The starting design is a 94-residue minibinder that wraps around a PqqD family protein from Bacillota. Its N-terminal loop lies along the target's helices, a short strand pairs with a target strand, and two helices and their connecting loop cover the neighboring sheet. All structures and outcomes here are model predictions, and none has been checked in the lab.

Target: MEIIKRYCIKPNFVLRRIAGEYAIVPVDVESELTNAVMQPNETAAFIWQTFQQPMTEAEVVEKVKQEFDAPEEVIQNAVHRFVVESLKLRILEEKIK

Starting design: SKRSYSAFKKEVRRLDSSEFIRYLMFLIRTAIYGEEDEDEEYRLTKEELLKLLYFARELLERKIESGDYGDFTREELEEMVREVDRLIRRVRSQ

Folding the sequences together gives this model.
């Protein structure tokens, strides 16, 4: 049986709106992500918020489906891209549990 | 009712250090001098703003110390540090 991976946004980032635009703001001087900027649109901001607690991709896809009117395949691809890119930028981390 | 879906766009990428500093200073100035968001959930708290200011200060100081000024002069970076210090005092006094 394959182990299903869970992911969570690192605690040193917050999602805020500044001048009406979403921004992922680093709030810890120890953040390794000193040179990266995430400017999420409304959909990406929702995905980010859902990952504030440990979640699988499938669990996040279900929450996005409940909130947004889009085909499931589109949502699956969006969540997967969010995970891949956010891991590369060290905004998201894999939780072993 | 469900919200309208906007396709996930590539919004995250690594900036060079000069672009990153410009972005951080823009965020800080806009958060301090701009209107607060109507939705309290999305407002930057005083504590978060101070942490962002200290983050920016540390980044600027490291850039000055390294001698790699990027698109800035040393004097411009030093003025940004002085600005950040003034903003820290302003925010603490609120």
């Amino acid at each position: 049986m394959e182990i299903i991976k869970r992911y969570c946004i690192k605690p040193n980032f917050v999602l805020r709106r500044i001048a009406g635009e979403y921004a992922i703001v680093p709030v810890d001087v120890e953040s390794e992500l000193t040179n990266a900027v995430m400017q999420p649109n409304e959909t990406a901001a929702f995905i980010w918020q859902t990952f504030q607690q440990p979640m699988t991709e499938a669990e996040v896809v279900e929450k996005v489906k409940q909130e947004f009117d889009a085909p499931e395949e589109v949502i699956q691809n969006a969540v997967h891209r969010f995970v891949v890119e956010s891991l590369k930028l060290r905004i998201l981390e894999e939780k072993i549990k | 009712s469900k919200r309208s879906y906007s396709a996930f766009k590539k919004e995250v990428r690594r900036l060079d250090s000069s672009e990153f500093i410009r972005y951080l200073m823009f965020l800080i100035r806009t958060a301090i001098y701009g209107e607060e968001d109507e939705d309290e959930e999305y407002r930057l708290t005083k504590e978060e703003l101070l942490k962002l200011l200290y983050f920016a200060r540390e980044l600027l100081e490291r850039k000055i110390e390294s001698g790699d000024y990027g698109d800035f002069t040393r004097e411009e970076l030093e003025e940004m540090v002085r600005e950040v210090d003034r903003l820290i005092r302003r925010v603490r006094s609120q």

Every mutation is in the binder, and each step is made from, and compared with, the best design so far.

Problem: If we introduce L44I, should we expect the binder to improve?

Solution: No, expect no meaningful change. In the binder's connecting loop, isoleucine rests against target R16 just as leucine does, so either greasy shape seems adequate. We keep the starting design.

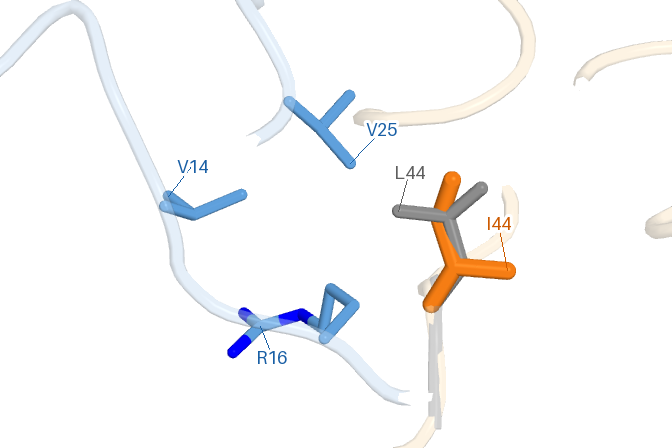
L44I beside target V14, R16 and V25, with the old side chain gray, the new one orange and target residues blue. Throughout, dashed lines are the polar contacts of just the one model drawn; only those that persist from model to model count as bonds in the text.

Problem: Is S6T/Y23H likely to gain or lose affinity?

Solution: Likely neither. In the N-terminal loop, threonine keeps serine's backbone hydrogen bond to target T43 and adds one to N41. In the first helix, histidine still covers target V37 and also reaches Q39. These additions bring no predicted benefit, and neither mutation is kept.

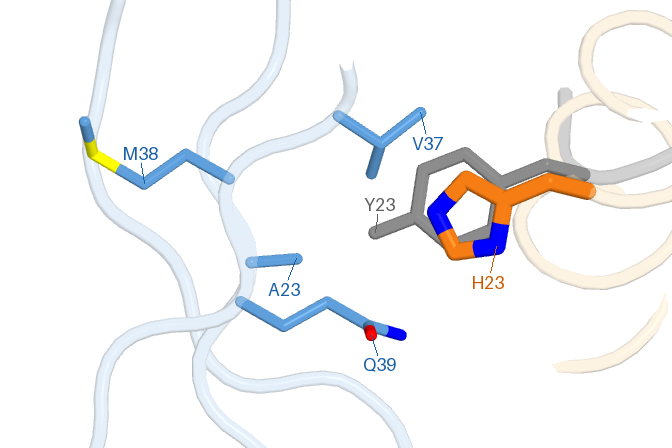
Y23H with target A23, V37, M38 and Q39.

Problem: The claim is that L59F makes a better binder. Do the predictions agree?

Solution: They agree. Leucine in the second helix only grazes target T34, whereas the larger phenylalanine reaches L33. Covering that hydrophobic loop residue plausibly explains the gain, although binder L27 loses touch with target I18. L59F becomes the best design so far.

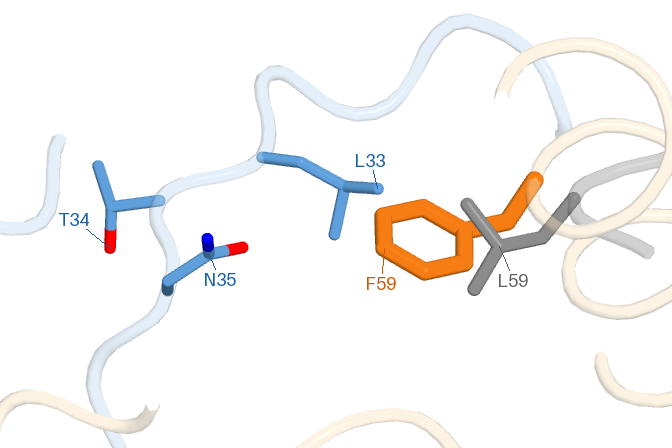
L59F with target L33, T34 and N35.

Problem: Is D16E/A31T worth pursuing for binding?

Solution: No, it is predicted to bind far worse. Loop residue D16 only brushes target N35, and glutamate finds no lasting partner. In the first helix, alanine and threonine both just skim target I18. Elsewhere, binder D37 and D39 lose their salt bridges to target R17. The mutated sites' own contacts hardly explain such a drop.

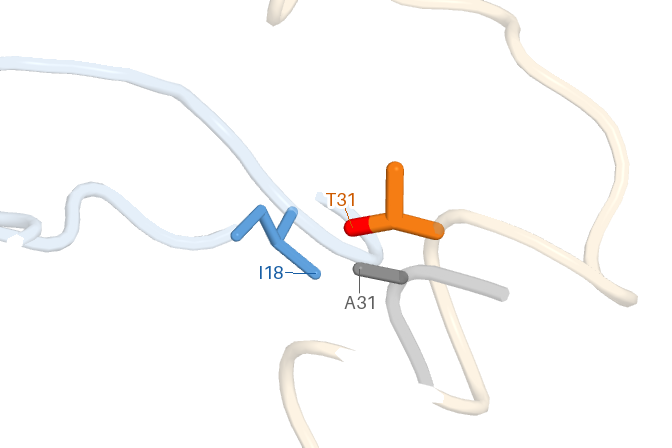
A31T next to target I18.

Problem: Should we expect Y5R/V12I to leave binding intact, or change it?

Solution: Expect a large change for the worse. Binder Y5 nestles among target T43, F68, A70 and V74, a mostly nonpolar patch that arginine abandons for P71. On the binder's strand, isoleucine keeps target M38 but trades E85 and L89 for F82. Binder K2 and R3 also lose polar links, suggesting that the N-terminal segment slips, though either mutation could be responsible.

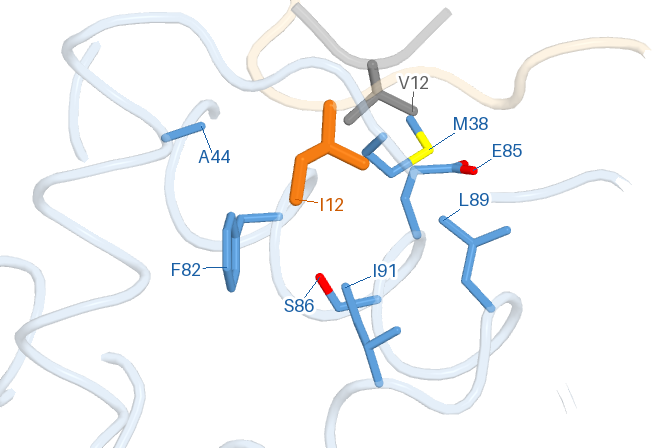
V12I near target M38, F82, E85 and L89, with the old binder laid onto the new pose.

Problem: What is the predicted impact of F20K/F55M on binding strength?

Solution: It falls sharply, and the variant cannot be placed reliably on the target. Before the change, F20 in the first helix covers target L33 and V37, while F55 in the second meets P26, S31 and L33. Swapping these rings for a charge and a flexible chain probably undermines a shared hydrophobic surface.

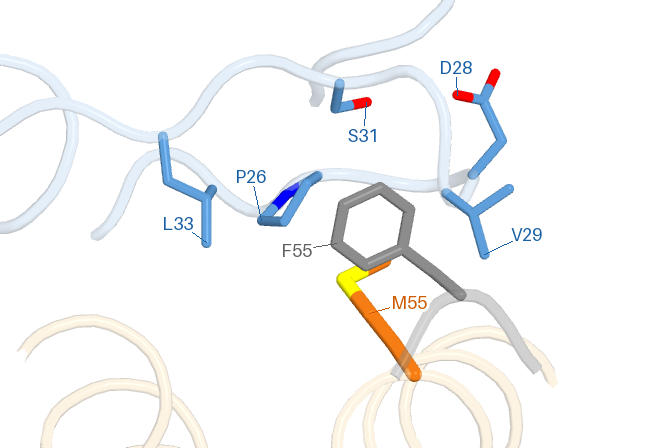
F55M with target P26, V29, S31 and L33.

Problem: If we introduce E11I, should we expect an improvement?

Solution: No, expect a decline. Glutamate on the binder's strand lies against target Q39. Isoleucine instead meets target F82, with a backbone hydrogen bond to E85. That change of neighbors suggests the strand has shifted, perhaps drawn out of place by its new hydrophobic side chain.

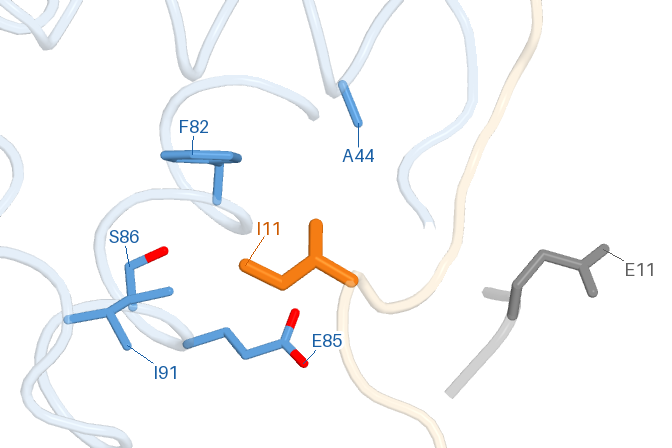
E11I near target F82 and E85, with the old binder laid onto the new pose.

Problem: Is R43S/Y54R likely to gain or lose affinity?

Solution: Likely to lose a great deal. Binder R43 makes a backbone hydrogen bond to target R16, which fades to a glancing touch with serine, and nearby binder D37 comes away from target R17. In the second helix, both tyrosine and arginine hardly reach target V29. The connecting loop may have loosened, but the two mutations cannot be separated.

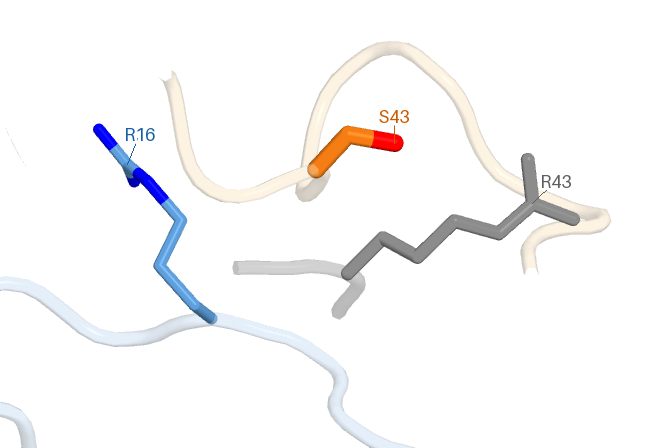
R43S beside target R16.

Problem: Suppose someone claims that Y5F/D39E binds better. Do the predictions agree?

Solution: No, they have it binding worse. Phenylalanine keeps tyrosine's neighbors and adds target I75 and A78. In the connecting loop, however, the longer glutamate loses aspartate's salt bridge to target R17, and binder D37 loses its own. The polar losses may outweigh the extra packing, though Y5F is not tried alone.

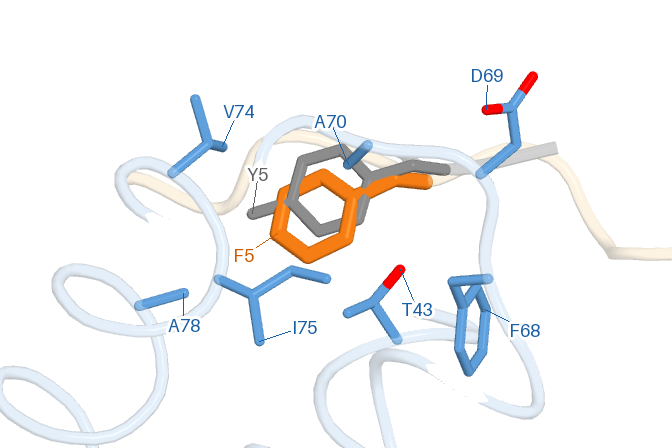
Y5F among target T43, F68, A70, V74, I75 and A78.

Problem: Is K2T/E11V worth pursuing for binding?

Solution: No, predicted binding is far worse, and no trustworthy pose emerges. The mutations replace binder K2, which hydrogen bonds to the backbone of target K65 and lies along E67, F68 and D69, and binder E11, which sits against Q39. A branched hydrophobic residue at position 11 again accompanies a decline, but losing the lysine could matter too.

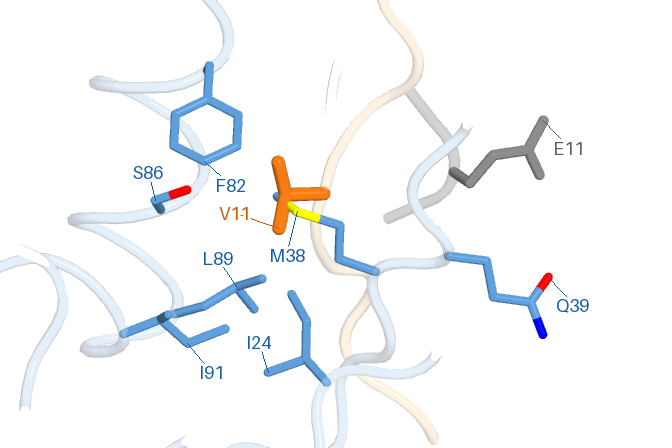
E11V near target M38, Q39 and F82, with the variant laid onto the earlier design's pose.

Problem: Should we expect T30D/F59L to leave binding intact, or change it?

Solution: Expect a change for the better. Threonine in the first helix touches target I18 and A19. Aspartate keeps I18 and forms a salt bridge with R16, while the restored leucine at position 59 meets target V29 instead of L33.

Because F59L undoes the earlier mutation, this is simply the starting design plus T30D. The predicted gain over the start therefore belongs to aspartate, probably through that charge pairing. It becomes the best design so far.

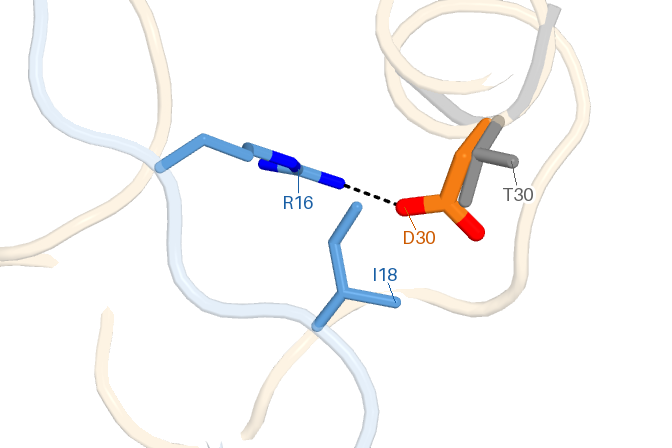
T30D with target R16 and I18, the old binder laid onto the new pose.

Problem: What is the predicted impact of D37E on binding strength?

Solution: It decreases. In the current pose this loop aspartate has no lasting target partner, and glutamate reaches target R17 to form a salt bridge. Yet binder K10, F20 and Y23 lose contact with target P40, P26 and A23, respectively. The new bridge may come at the price of a poorer overall fit.

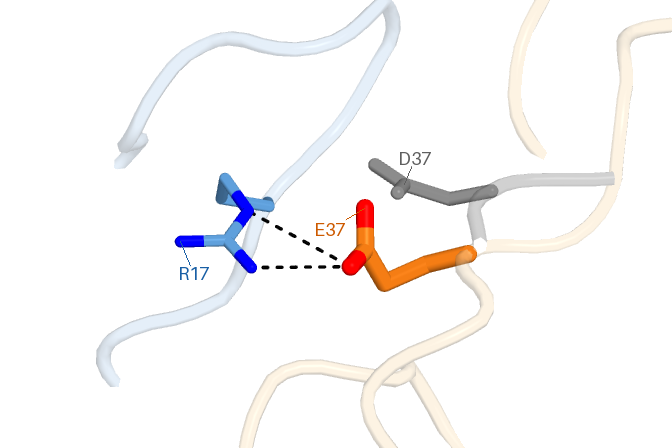
D37E with target R17, the old binder laid onto the new pose.

Problem: If we introduce S4K/K10M, should we expect an improvement?

Solution: Yes, improvement is expected. Loop position 4 just brushes target F68 with either residue. On the strand, methionine keeps lysine's contact with target P40 and adds F82, while binder V12 regains target L89. An uncharged, flexible chain suits these nonpolar neighbors, making K10M the likelier contributor, though it is not isolated. Both mutations join T30D in the best design so far.

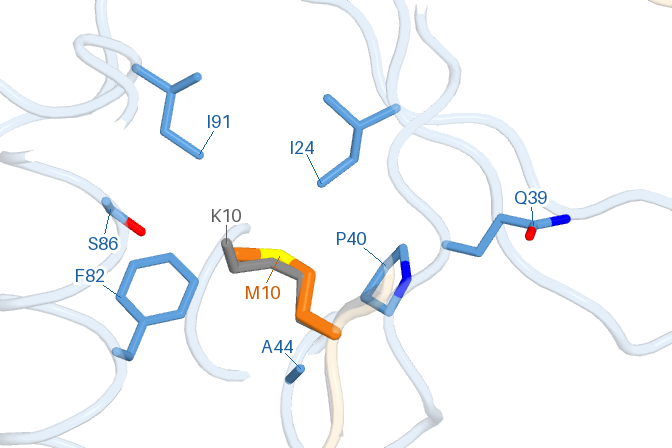
K10M with target P40, F82 and S86.

Problem: Is M10K/D30T likely to gain or lose affinity?

Solution: Likely to lose heavily. Lysine keeps target P40 but exchanges packing against F82 for a hydrogen bond to S86, and threonine gives up the salt bridge to target R16. Only S4K now separates this variant from the start, so that mutation alone cannot sustain the predicted gains.

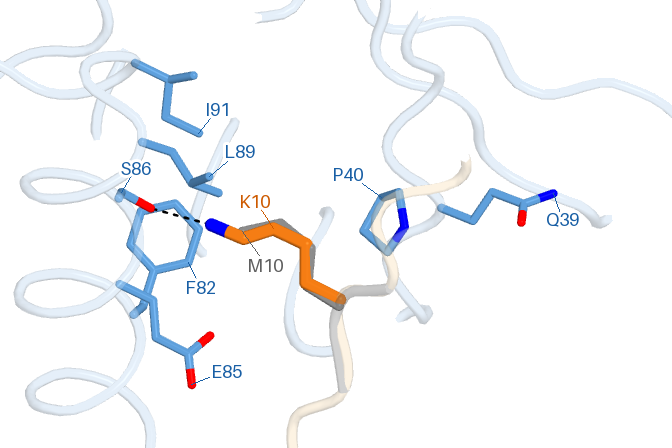
M10K with target P40, F82 and S86.

Problem: The claim is that L15F/F20L is a better binder. Do the predictions agree?

Solution: They disagree, and binding is expected to weaken. Just past the strand, phenylalanine at position 15 preserves the backbone pairing with target N35 and adds contact with V37. But binder F20 sits snugly against target P26, N35 and V37, and the smaller leucine only skims this area. The new ring apparently does not make up for the lost one.

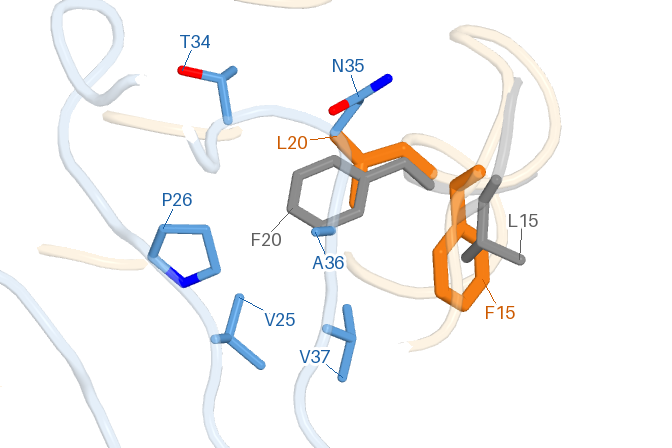
L15F/F20L with target P26, T34, N35 and V37.

Problem: Is K4L/Y42D worth pursuing for binding?

Solution: Not for binding, which is predicted to stay about the same. Position 4 remains at the fringe of target F68. In the connecting loop, Y42 spreads across target L15, R17, Y22 and Q49, whereas aspartate forms a salt bridge with R17 and a backbone hydrogen bond to R16. Charge pairing may offset the lost packing. Neither mutation is kept.

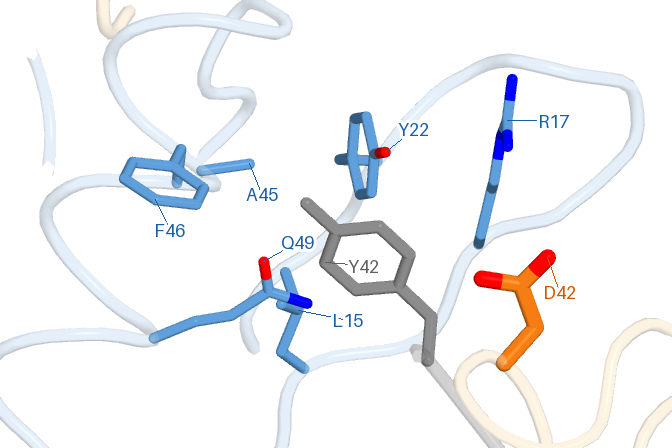
Y42D with target L15, R17, Y22 and Q49.

Problem: Should we expect S6Y to leave binding intact, or change it?

Solution: Expect it to stay intact. This loop position hydrogen bonds to target T43 through its backbone, which tyrosine does equally well, and the ring finds no additional partner. Serine stays.

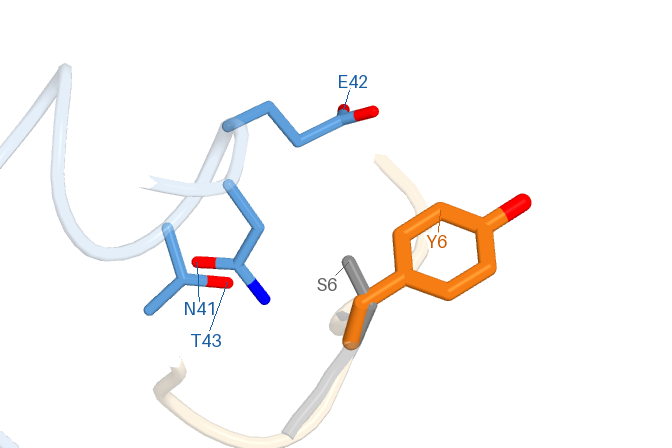
S6Y with target N41, E42 and T43.

The best design overall carries S4K/K10M/T30D. It is predicted to bind far better than the start, with a confidently modelled interface.

Final design: SKRKYSAFKMEVRRLDSSEFIRYLMFLIRDAIYGEEDEDEEYRLTKEELLKLLYFARELLERKIESGDYGDFTREELEEMVREVDRLIRRVRSQ

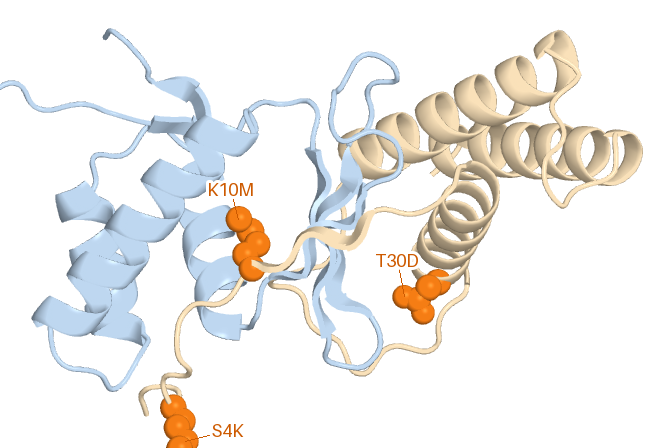
The final complex, with the target pale blue, the binder pale orange and side chains that differ from the start as orange spheres.

So what does this target want? Along its helices, the predictions favor positive charge at binder K2 and R3 near target E67, and aromatic rings at Y5 and F8, which cover the patches around target F68 and F82. The binder's strand should keep its backbone pairing with target V37 and Q39, with nonpolar M10 facing target P40 and F82, and V12 facing L89. Polar E11 fares better than the branched hydrophobic replacements tried.

Across the target's sheet and adjoining loop, the predictions favor keeping phenylalanine at binder positions 20 and 55, flanking target P26. They also favor an aspartate at position 30 to pair with target R16, with binder D39 retained opposite R17. Binder positions 4, 6, 23, 42 and 44 appear to tolerate the substitutions tried.

The changes to avoid, judging partly from paired mutations, are replacing the interface rings at positions 5, 20 and 55 with nonaromatic residues, lengthening the loop aspartates at 37 and 39, and disturbing the strand's alignment. An added contact appears to help only when the rest of the binder still sits well.